Nanobody design against a bacterial DUF45 protein

The target was a bacterial DUF45 domain-containing protein, possibly just one domain of it. The site spanned helices and neighboring loops, mixing aromatic and charged side chains.

Target sequence: MLQSLLKTEIIRLLPKWEKITDLHPTSWQTKYMTFRWGTCNTKIGKIWFNVQLAKRTPECLEYVILHELIHLIEKSHNERFVSFMDKYMPMWR

Starting nanobody: EVKLVESGGGLVQPGGSLRLSCAASGSSSFLWLMGWYRQTPGKQRDLVADILGSGAASYGDSVKGRFTISRDNTKNTVYLQMNSLKPEDTAVYYCYGTDLDEVQYWGQGTQVTVSS

Computed backbone of the complex, before any changes:
Amino acid sequence: MLQSLLKTEIIRLLPKWEKITDLHPTSWQTKYMTFRWGTCNTKIGKIWFNVQLAKRTPECLEYVILHELIHLIEKSHNERFVSFMDKYMPMWR
Amino acid sequence: EVKLVESGGGLVQPGGSLRLSCAASGSSSFLWLMGWYRQTPGKQRDLVADILGSGAASYGDSVKGRFTISRDNTKNTVYLQMNSLKPEDTAVYYCYGTDLDEVQYWGQGTQVTVSS
């Protein structure tokens, strides 16, 4: 139930952010995670979303989507990473 | 390092209200998600509410309509207005926040007791 609802939201929202950023994962999946909201395997371009996002707002999911998309081009949370967040989601902070 | 300090807990009668505050200090890291969990003895922590830097909020089912979360980004502070309190709301309330690195910070907790 929760995982199905989350996948429906990802199907709706991920293409929006792919279009805005021109960043495209090769694949994505959901799984339960204890300590993270999402991860990105930058070698293969796969993004994992925490199923717990299903209990949060769509805006929270959009934050995680953008965060993990940026990891496709920037592995660490450096100044360049932050500049992409500021550009694409100015209200994130 | 970020430190979270809760305040505003206490003893209140059923039907009463309390306002919890949690101030973040120390680090320059922005906490894009801040919120509250609560825990009763012998149980896991339950989500009460959380709020994004944008002001978008989520609530646990048992508190929806009675509690309101808000934040002041200039003060790095999150607030929980708790109305229509019930004995079942008795718990230790923990502030939490998540930074860009997804590091989770937790406060020490503040006791809320709803009893006649």
């Amino acid at each position: 139930m929760l995982q199905s609802l989350l996948k429906t939201e990802i199907i709706r929202l991920l293409p929006k952010w792919e279009k805005i950023t021109d960043l495209h994962p090769t694949s994505w999946q959901t799984k339960y995670m204890t300590f993270r909201w999402g991860t990105c395997n930058t070698k293969i371009g796969k993004i994992w979303f925490n199923v717990q996002l299903a209990k949060r707002t769509p805006e929270c999911l959009e934050y995680v989507i953008l965060h993990e998309l940026i990891h496709l081009i920037e592995k660490s949370h450096n100044e360049r990473f932050v500049s992409f967040m500021d550009k694409y989601m100015p209200m994130w902070r | 390092e970020v430190k979270l300090v809760e305040s505003g807990g206490g003893l209140v009668q059923p039907g009463g209200s309390l306002r919890l505050s949690c101030a973040a200090s120390g680090s320059s890291s922005f906490l894009w998600l801040m919120g509250w969990y609560r825990q009763t003895p012998g149980k896991q922590r339950d989500l009460v509410a959380d709020i994004l830097g944008s002001g978008a909020a989520s609530y646990g089912d048992s508190v929806k309509g009675r509690f309101t979360i808000s934040r002041d980004n200039t003060k790095n502070t999150v607030y929980l207005q708790m109305n229509s309190l019930k004995p079942e709301d008795t718990a230790v309330y923990y502030c939490y926040g998540t930074d860009l690195d997804e590091v989770q910070y937790w406060g020490q907790g503040t006791q809320v007791t709803v009893s006649s």

Numbering runs sequentially along each chain, without an antibody scheme. Nothing was measured in a lab; every structure and outcome came from computational prediction.

At the start, the nanobody's CDR1 loop lay against the target's Trp37, Tyr63 and Trp92. CDR2 and the nearby framework met the stretch from Arg56 to Cys60, and CDR3 reached toward His77 and Phe81. Each variant was built from, and compared with, the best design so far, called the working design.

Variant 1. The first edit was F30W, in CDR1, where the binder's Phe30 rested against the target's Trp92 and Arg93. It was computed to be about neutral, so the working design stayed unchanged. Trp30 kept those neighbors and hydrogen-bonded to the Trp92 backbone, while the binder's Glu102 gained a salt bridge to Arg36. Either aromatic ring apparently served, and the added bonds brought no clear benefit.

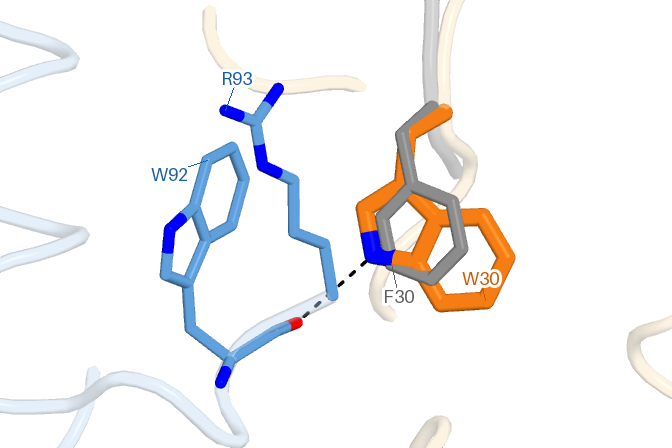
F30W is shown beside target Trp92 and Arg93, with the old side chain gray, the new one orange and target residues blue. Each close-up shows one of several predicted models, with close polar atoms joined by dashes; the text goes by what most predictions agree on, which may be fewer bonds.

Variant 2. L100I, D101R and Q104H came together in CDR3. Leu100 had touched the target's His77, Phe81 and Trp92, Asp101 had hydrogen-bonded to His77, and Gln104 had only grazed Trp37. The set was computed to be favorable and became the working design. Ile100 stayed against Phe81 and Trp92, its backbone hydrogen-bonding to His67 and His77. Arg101 leaned on His77, and His104 met Phe35 and bonded to its backbone. Elsewhere, the binder's Trp32 and Tyr96 gained hydrogen bonds to Tyr63 and Trp37, respectively. The loop probably sat better, though no single edit could be credited.

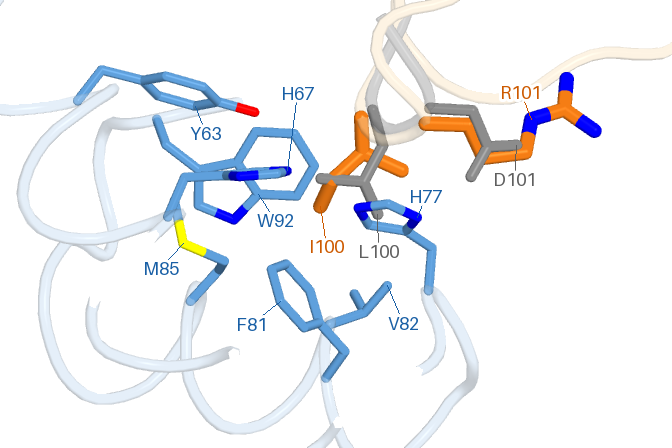
L100I and D101R are shown with target residues including His67, His77, Phe81 and Trp92.

Variant 3. Next came L52G and I100V. Leu52, in CDR2, lay against the target's Glu59 and Cys60, and Ile100 against Phe81 and Trp92. This pair was computed to be strongly unfavorable. No reliable binding arrangement emerged. Both edits removed nonpolar bulk, which may have left gaps at the interface.

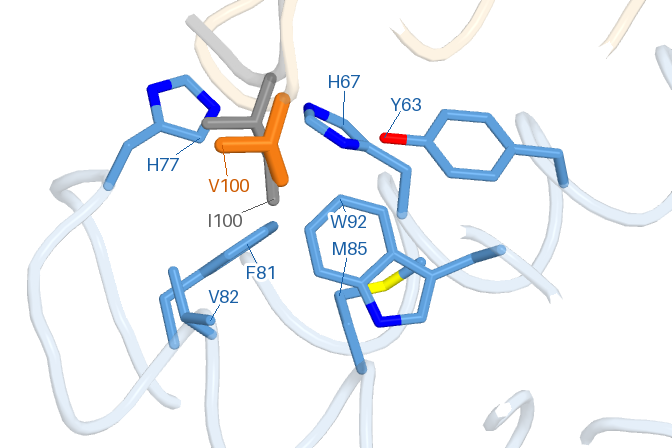
I100V is shown among target residues including His67, His77, Phe81 and Trp92.

Variant 4. F30I returned to the binder's ring beside target Trp92 and Arg93. On its own, the edit was computed to be unfavorable. Ile30 reached the same residues, so the contacts alone did not explain the loss. A flat ring may suit tryptophan and arginine better than a branched chain does.

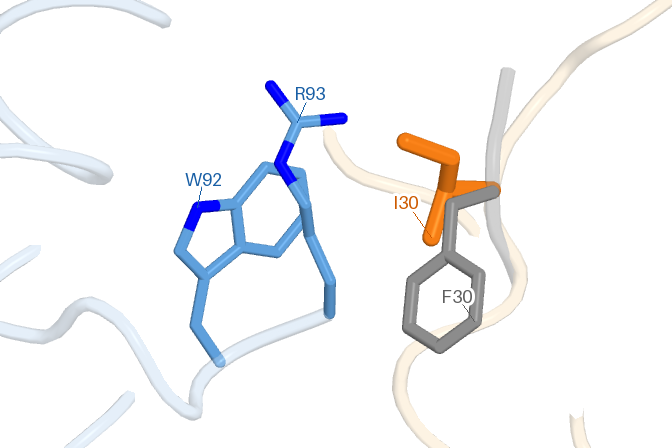
F30I is shown next to target Trp92 and Arg93.

Variant 5. This variant combined L52Y, Y96W and E102Q. Leu52 touched the target's Glu59 and Cys60, and Tyr96 hydrogen-bonded to Trp37. Glu102 bonded to His67 but sat near the similarly charged Glu68. Together the edits were computed to be highly unfavorable, and the nanobody could not be placed with confidence. The larger rings may have crowded the interface, but the individual effects were inseparable.

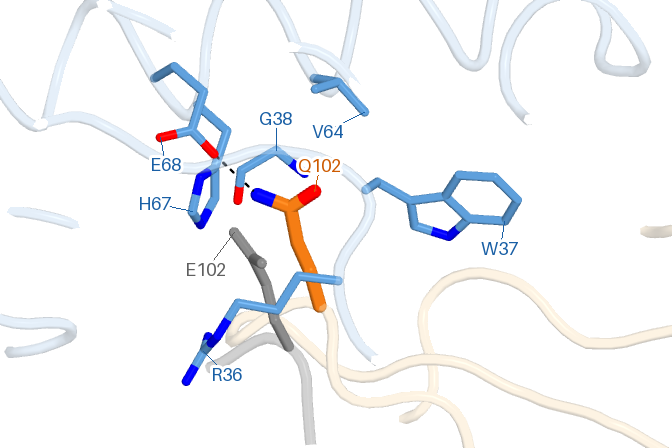
E102Q is shown with target Arg36, Trp37, His67 and Glu68 among its neighbors.

Variant 6. S54W replaced a small CDR2 serine that hydrogen-bonded to the target's Glu59. It was computed to be strongly favorable and was carried forward. Trp54 spread across Tyr63, Met89, Met91 and Trp92, while the binder's Trp32 lost touch with Trp92. Burying that aromatic and methionine-rich patch probably outweighed the serine's hydrogen bond.

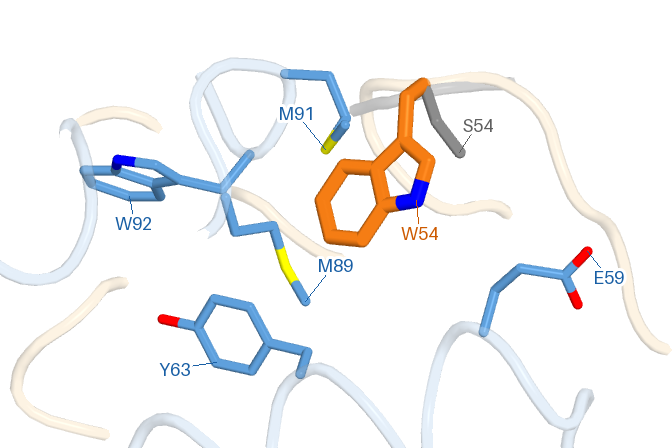
S54W is shown with target Glu59, Tyr63, Met89, Met91 and Trp92.

Variant 7. F30M was paired with H104Y. Phe30 adjoined the target's Trp92 and Arg93, while His104 lay on Phe35 and bonded to its backbone. The result was computed to be unfavorable by a wide margin. Met30 kept the same neighbors. Tyr104 reached Phe35, Arg36 and Trp37 and hydrogen-bonded to Trp37, but the Phe35 backbone bond disappeared, as did the bond from the binder's Tyr96 to Trp37. Those losses, or the missing ring at position 30, could have been responsible.

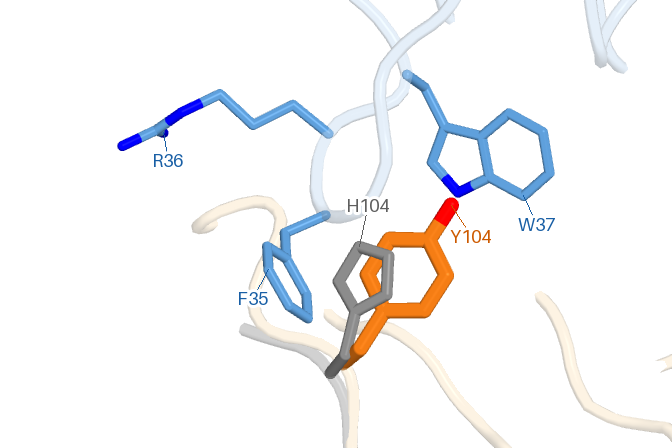
H104Y is shown beside target Phe35, Arg36 and Trp37.

Variant 8. Here the edits were L33M and E102Q. Leu33, in CDR1, touched the target's Trp37. Glu102 now lay against Arg36 and His67 and bonded to the Trp37 backbone, still close to Glu68. Computed to be favorable, both edits entered the working design. Met33 stayed on Trp37, and Gln102 hydrogen-bonded to Glu68 and to the backbones of Trp37 and Gly38. Swapping an acid for an amide plausibly turned repulsion into bonding, although methionine's share was unknown. E102Q had also appeared in variant 5, suggesting that its companions caused that setback.

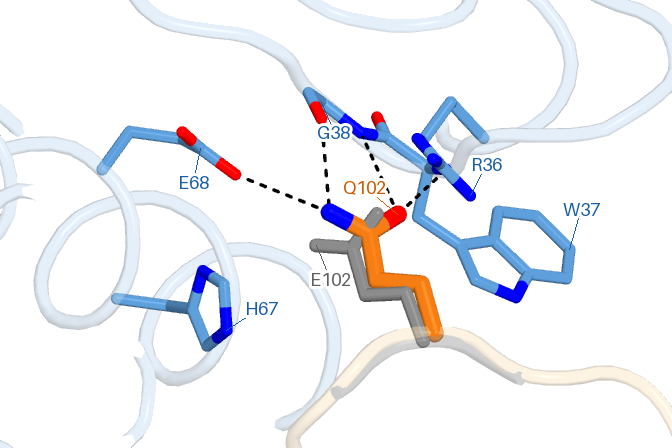
E102Q is shown with target Arg36, Trp37, Gly38, His67 and Glu68.

Variant 9. D50N and Q102L altered polar positions. Asp50, in CDR2, formed a salt bridge with the target's Arg56, and Gln102 bonded to Trp37, Gly38 and Glu68. The combination was computed to be severely unfavorable. Its placement on the target was uncertain. Asparagine lacks the charge for a salt bridge and leucine's side chain cannot hydrogen-bond, so either edit could have hurt.

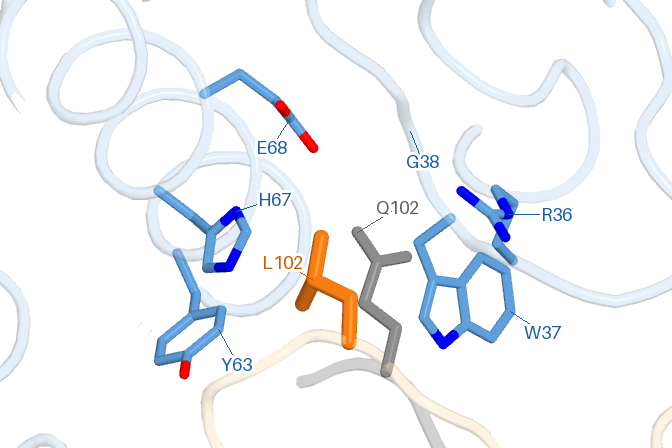
Q102L is shown near target residues including Trp37, Gly38 and Glu68.

Variant 10. L52N, T98Q and R101L followed. Leu52 sat against the target's Glu59 and Cys60, Thr98 brushed Trp37, and Arg101 leaned on His77. These were computed to be very unfavorable, leaving no dependable model of the complex. Losing the nonpolar leucine was one possible cause, but the CDR3 edits could not be excluded.

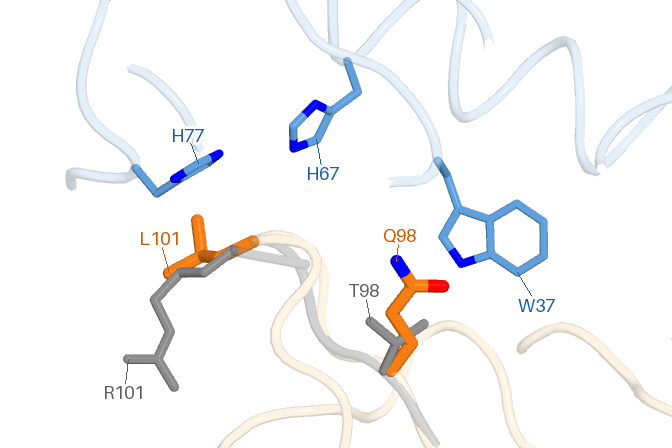
R101L and T98Q are shown with target Trp37, His67 and His77, the variant overlaid on the earlier design's pose.

Variant 11. The next set was D50S, S58D and Y96W. Asp50 paired with the target's Arg56, Ser58 touched Arg56 and bonded to the Thr57 backbone, and Tyr96 bonded to Trp37. A large unfavorable effect was computed. Ser50 hardly reached Arg56, and Asp58 kept the backbone bond without replacing the salt bridge. Trp96 touched Trp37 but made no hydrogen bond. The acid's exact position seemed to matter, though the change at 96 clouded that reading.

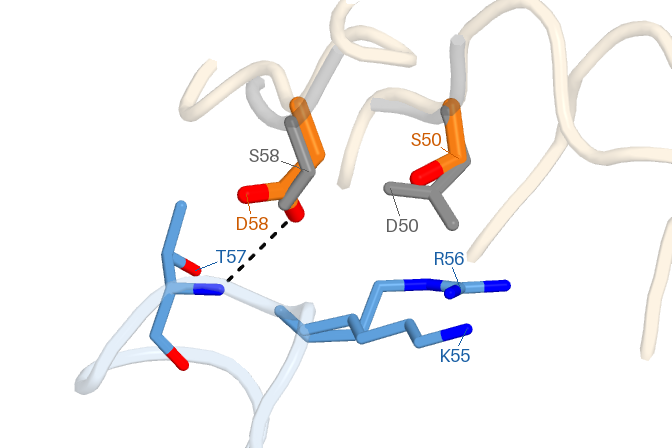
S58D and D50S are shown beside target Lys55, Arg56 and Thr57.

Variant 12. L52D changed only the binder's leucine beside target Glu59 and Cys60. It was computed to be sharply unfavorable. Asp52 turned to Arg56 and Thr57, hydrogen-bonding to the latter, and still touched Cys60. Meanwhile the binder's Trp32 lost its bond to Tyr63, Tyr37 lost its bond to Arg56, and Trp54 left Trp92. An acid near Glu59 may have shifted the whole interface. With the glycine, tyrosine and asparagine variants, this suggested a need for a medium-sized nonpolar side chain.

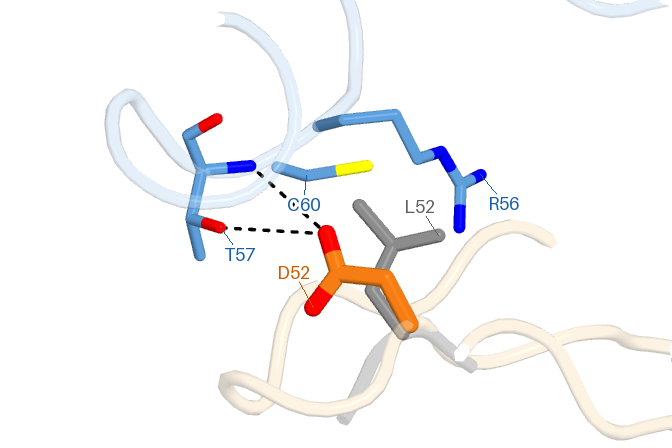
L52D is shown with target Arg56, Thr57 and Cys60, the old binder overlaid on the new pose.

Variant 13. W54F, I100L and V103T were tried together. Trp54 covered the target's Tyr63, Met89, Met91 and Trp92, Ile100 met Phe81 and Trp92, and Val103 had no steady partner. The outcome was computed to be unfavorable. Leu100 preserved isoleucine's contacts and Thr103 stayed uninvolved, but Phe54 reached only Glu59 and Met91. Reduced coverage by the smaller ring was the likeliest explanation.

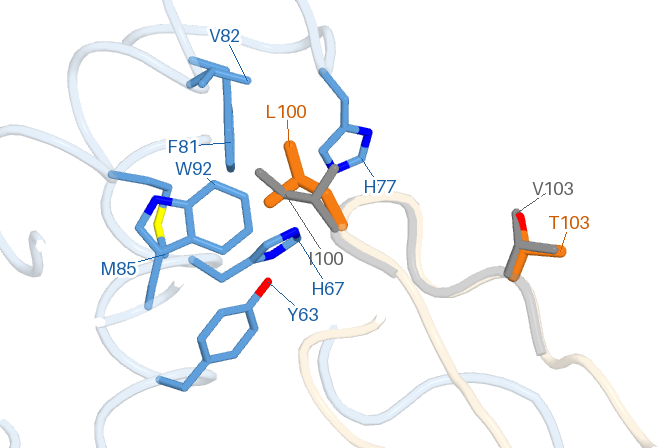
I100L and V103T are shown with target residues including His67, His77, Phe81 and Trp92.

Variant 14. M33W enlarged the CDR1 residue resting on the target's Trp37. This lone edit was computed to be heavily unfavorable, and no trustworthy pose was found. A space that accepted leucine and methionine was probably too tight for a rigid double ring.

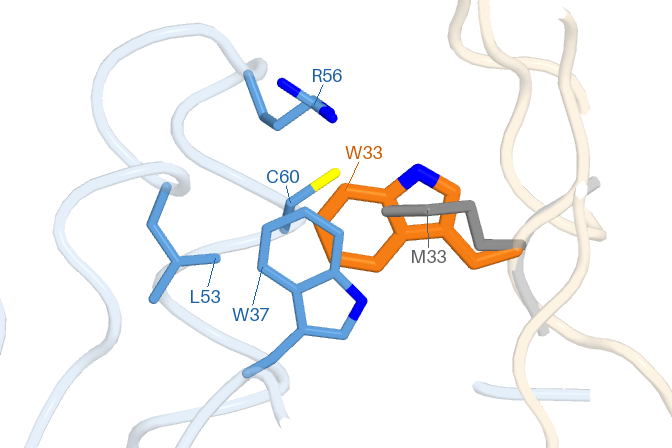
M33W is shown with target Trp37, Leu53, Arg56 and Cys60.

Variant 15. F30N accompanied T98Q. Phe30 lay on the target's Trp92 and Arg93, and Thr98 skimmed Trp37. The pair was computed to be strongly unfavorable. Asn30 retained only Trp92. Gln98 hydrogen-bonded to Trp37, but the binder's Tyr96 lost its own bond there, and the bonds from Trp32 to Tyr63 and Ile100 to His77 also vanished. Glutamine may have displaced an existing partner while asparagine covered less surface.

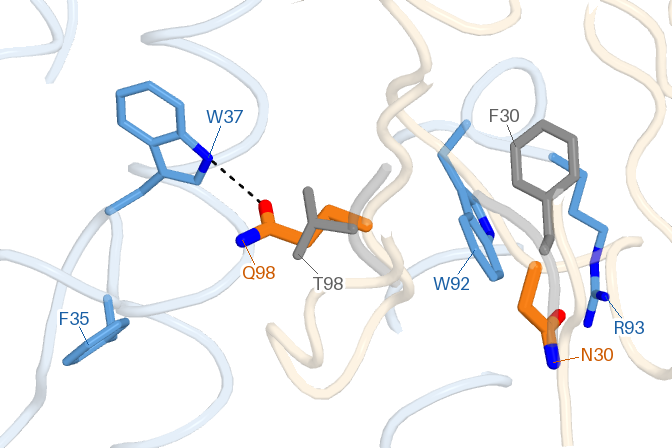
F30N and T98Q are shown with target Phe35, Trp37, Trp92 and Arg93.

Variant 16. F30A, S58Y and Y96R touched all the CDRs. Phe30 met the target's Trp92 and Arg93, Ser58 bonded to the Thr57 backbone, and Tyr96 bonded to Trp37. They were computed to be very unfavorable. Ala30 kept its neighbors, Tyr58 bonded to the Lys55 backbone instead, and Arg96 landed near the target's Arg56. Charge repulsion and the lost ring at position 30 were both plausible causes.

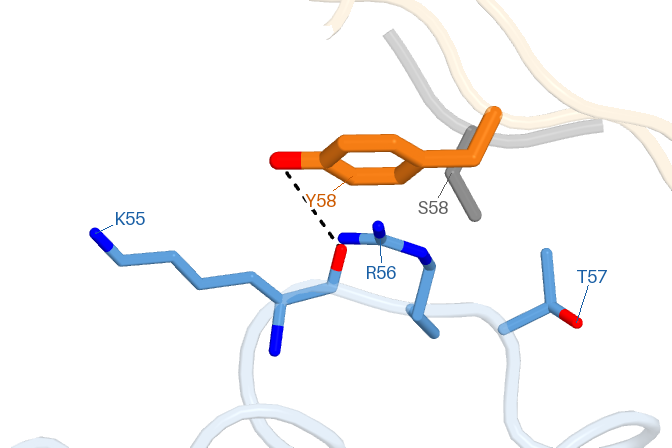
S58Y is shown beside target Lys55, Arg56 and Thr57.

The best design overall was variant 8, carrying L33M, S54W, L100I, D101R, E102Q and Q104H. It was computed to be far more favorable than the start, with a confidently predicted interface.

Final nanobody: EVKLVESGGGLVQPGGSLRLSCAASGSSSFLWMMGWYRQTPGKQRDLVADILGWGAASYGDSVKGRFTISRDNTKNTVYLQMNSLKPEDTAVYYCYGTDIRQVHYWGQGTQVTVSS

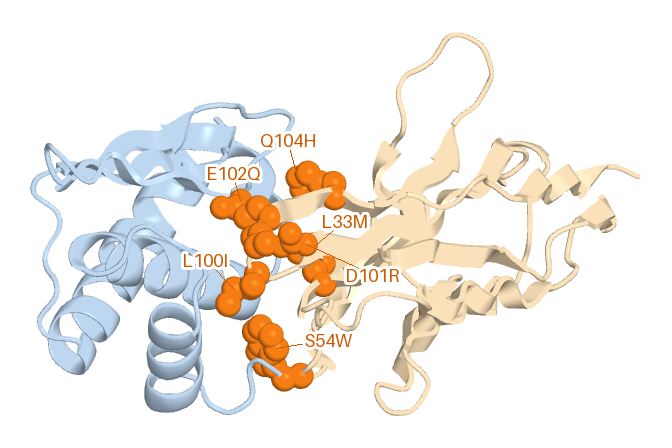
The whole final complex is shown with the target pale blue, the binder pale orange and side chains that differ from the start as orange spheres.

So what did this target want? The predictions most clearly favored tryptophan at binder position 54, over the target's Tyr63, Met89, Met91 and Trp92. They also favored an aromatic ring at 30 beside Trp92 and Arg93, leucine at 52 beside Cys60, and a slim nonpolar chain at 33 against Trp37. Trp32 and framework Tyr37 contacted the target but were never varied.

Evidence from combined edits supported Asp50 for the target's Arg56, Tyr96 for Trp37, Ile100 or leucine for Phe81 and Trp92, a neutral Gln102 beside Glu68, and His104 for Phe35. The predictions argued against tryptophan at 33, an acid at 52, nonaromatic residues at 30 and, less certainly, like charges facing Arg56 or Glu68 and new hydrogen bonds that displaced existing ones.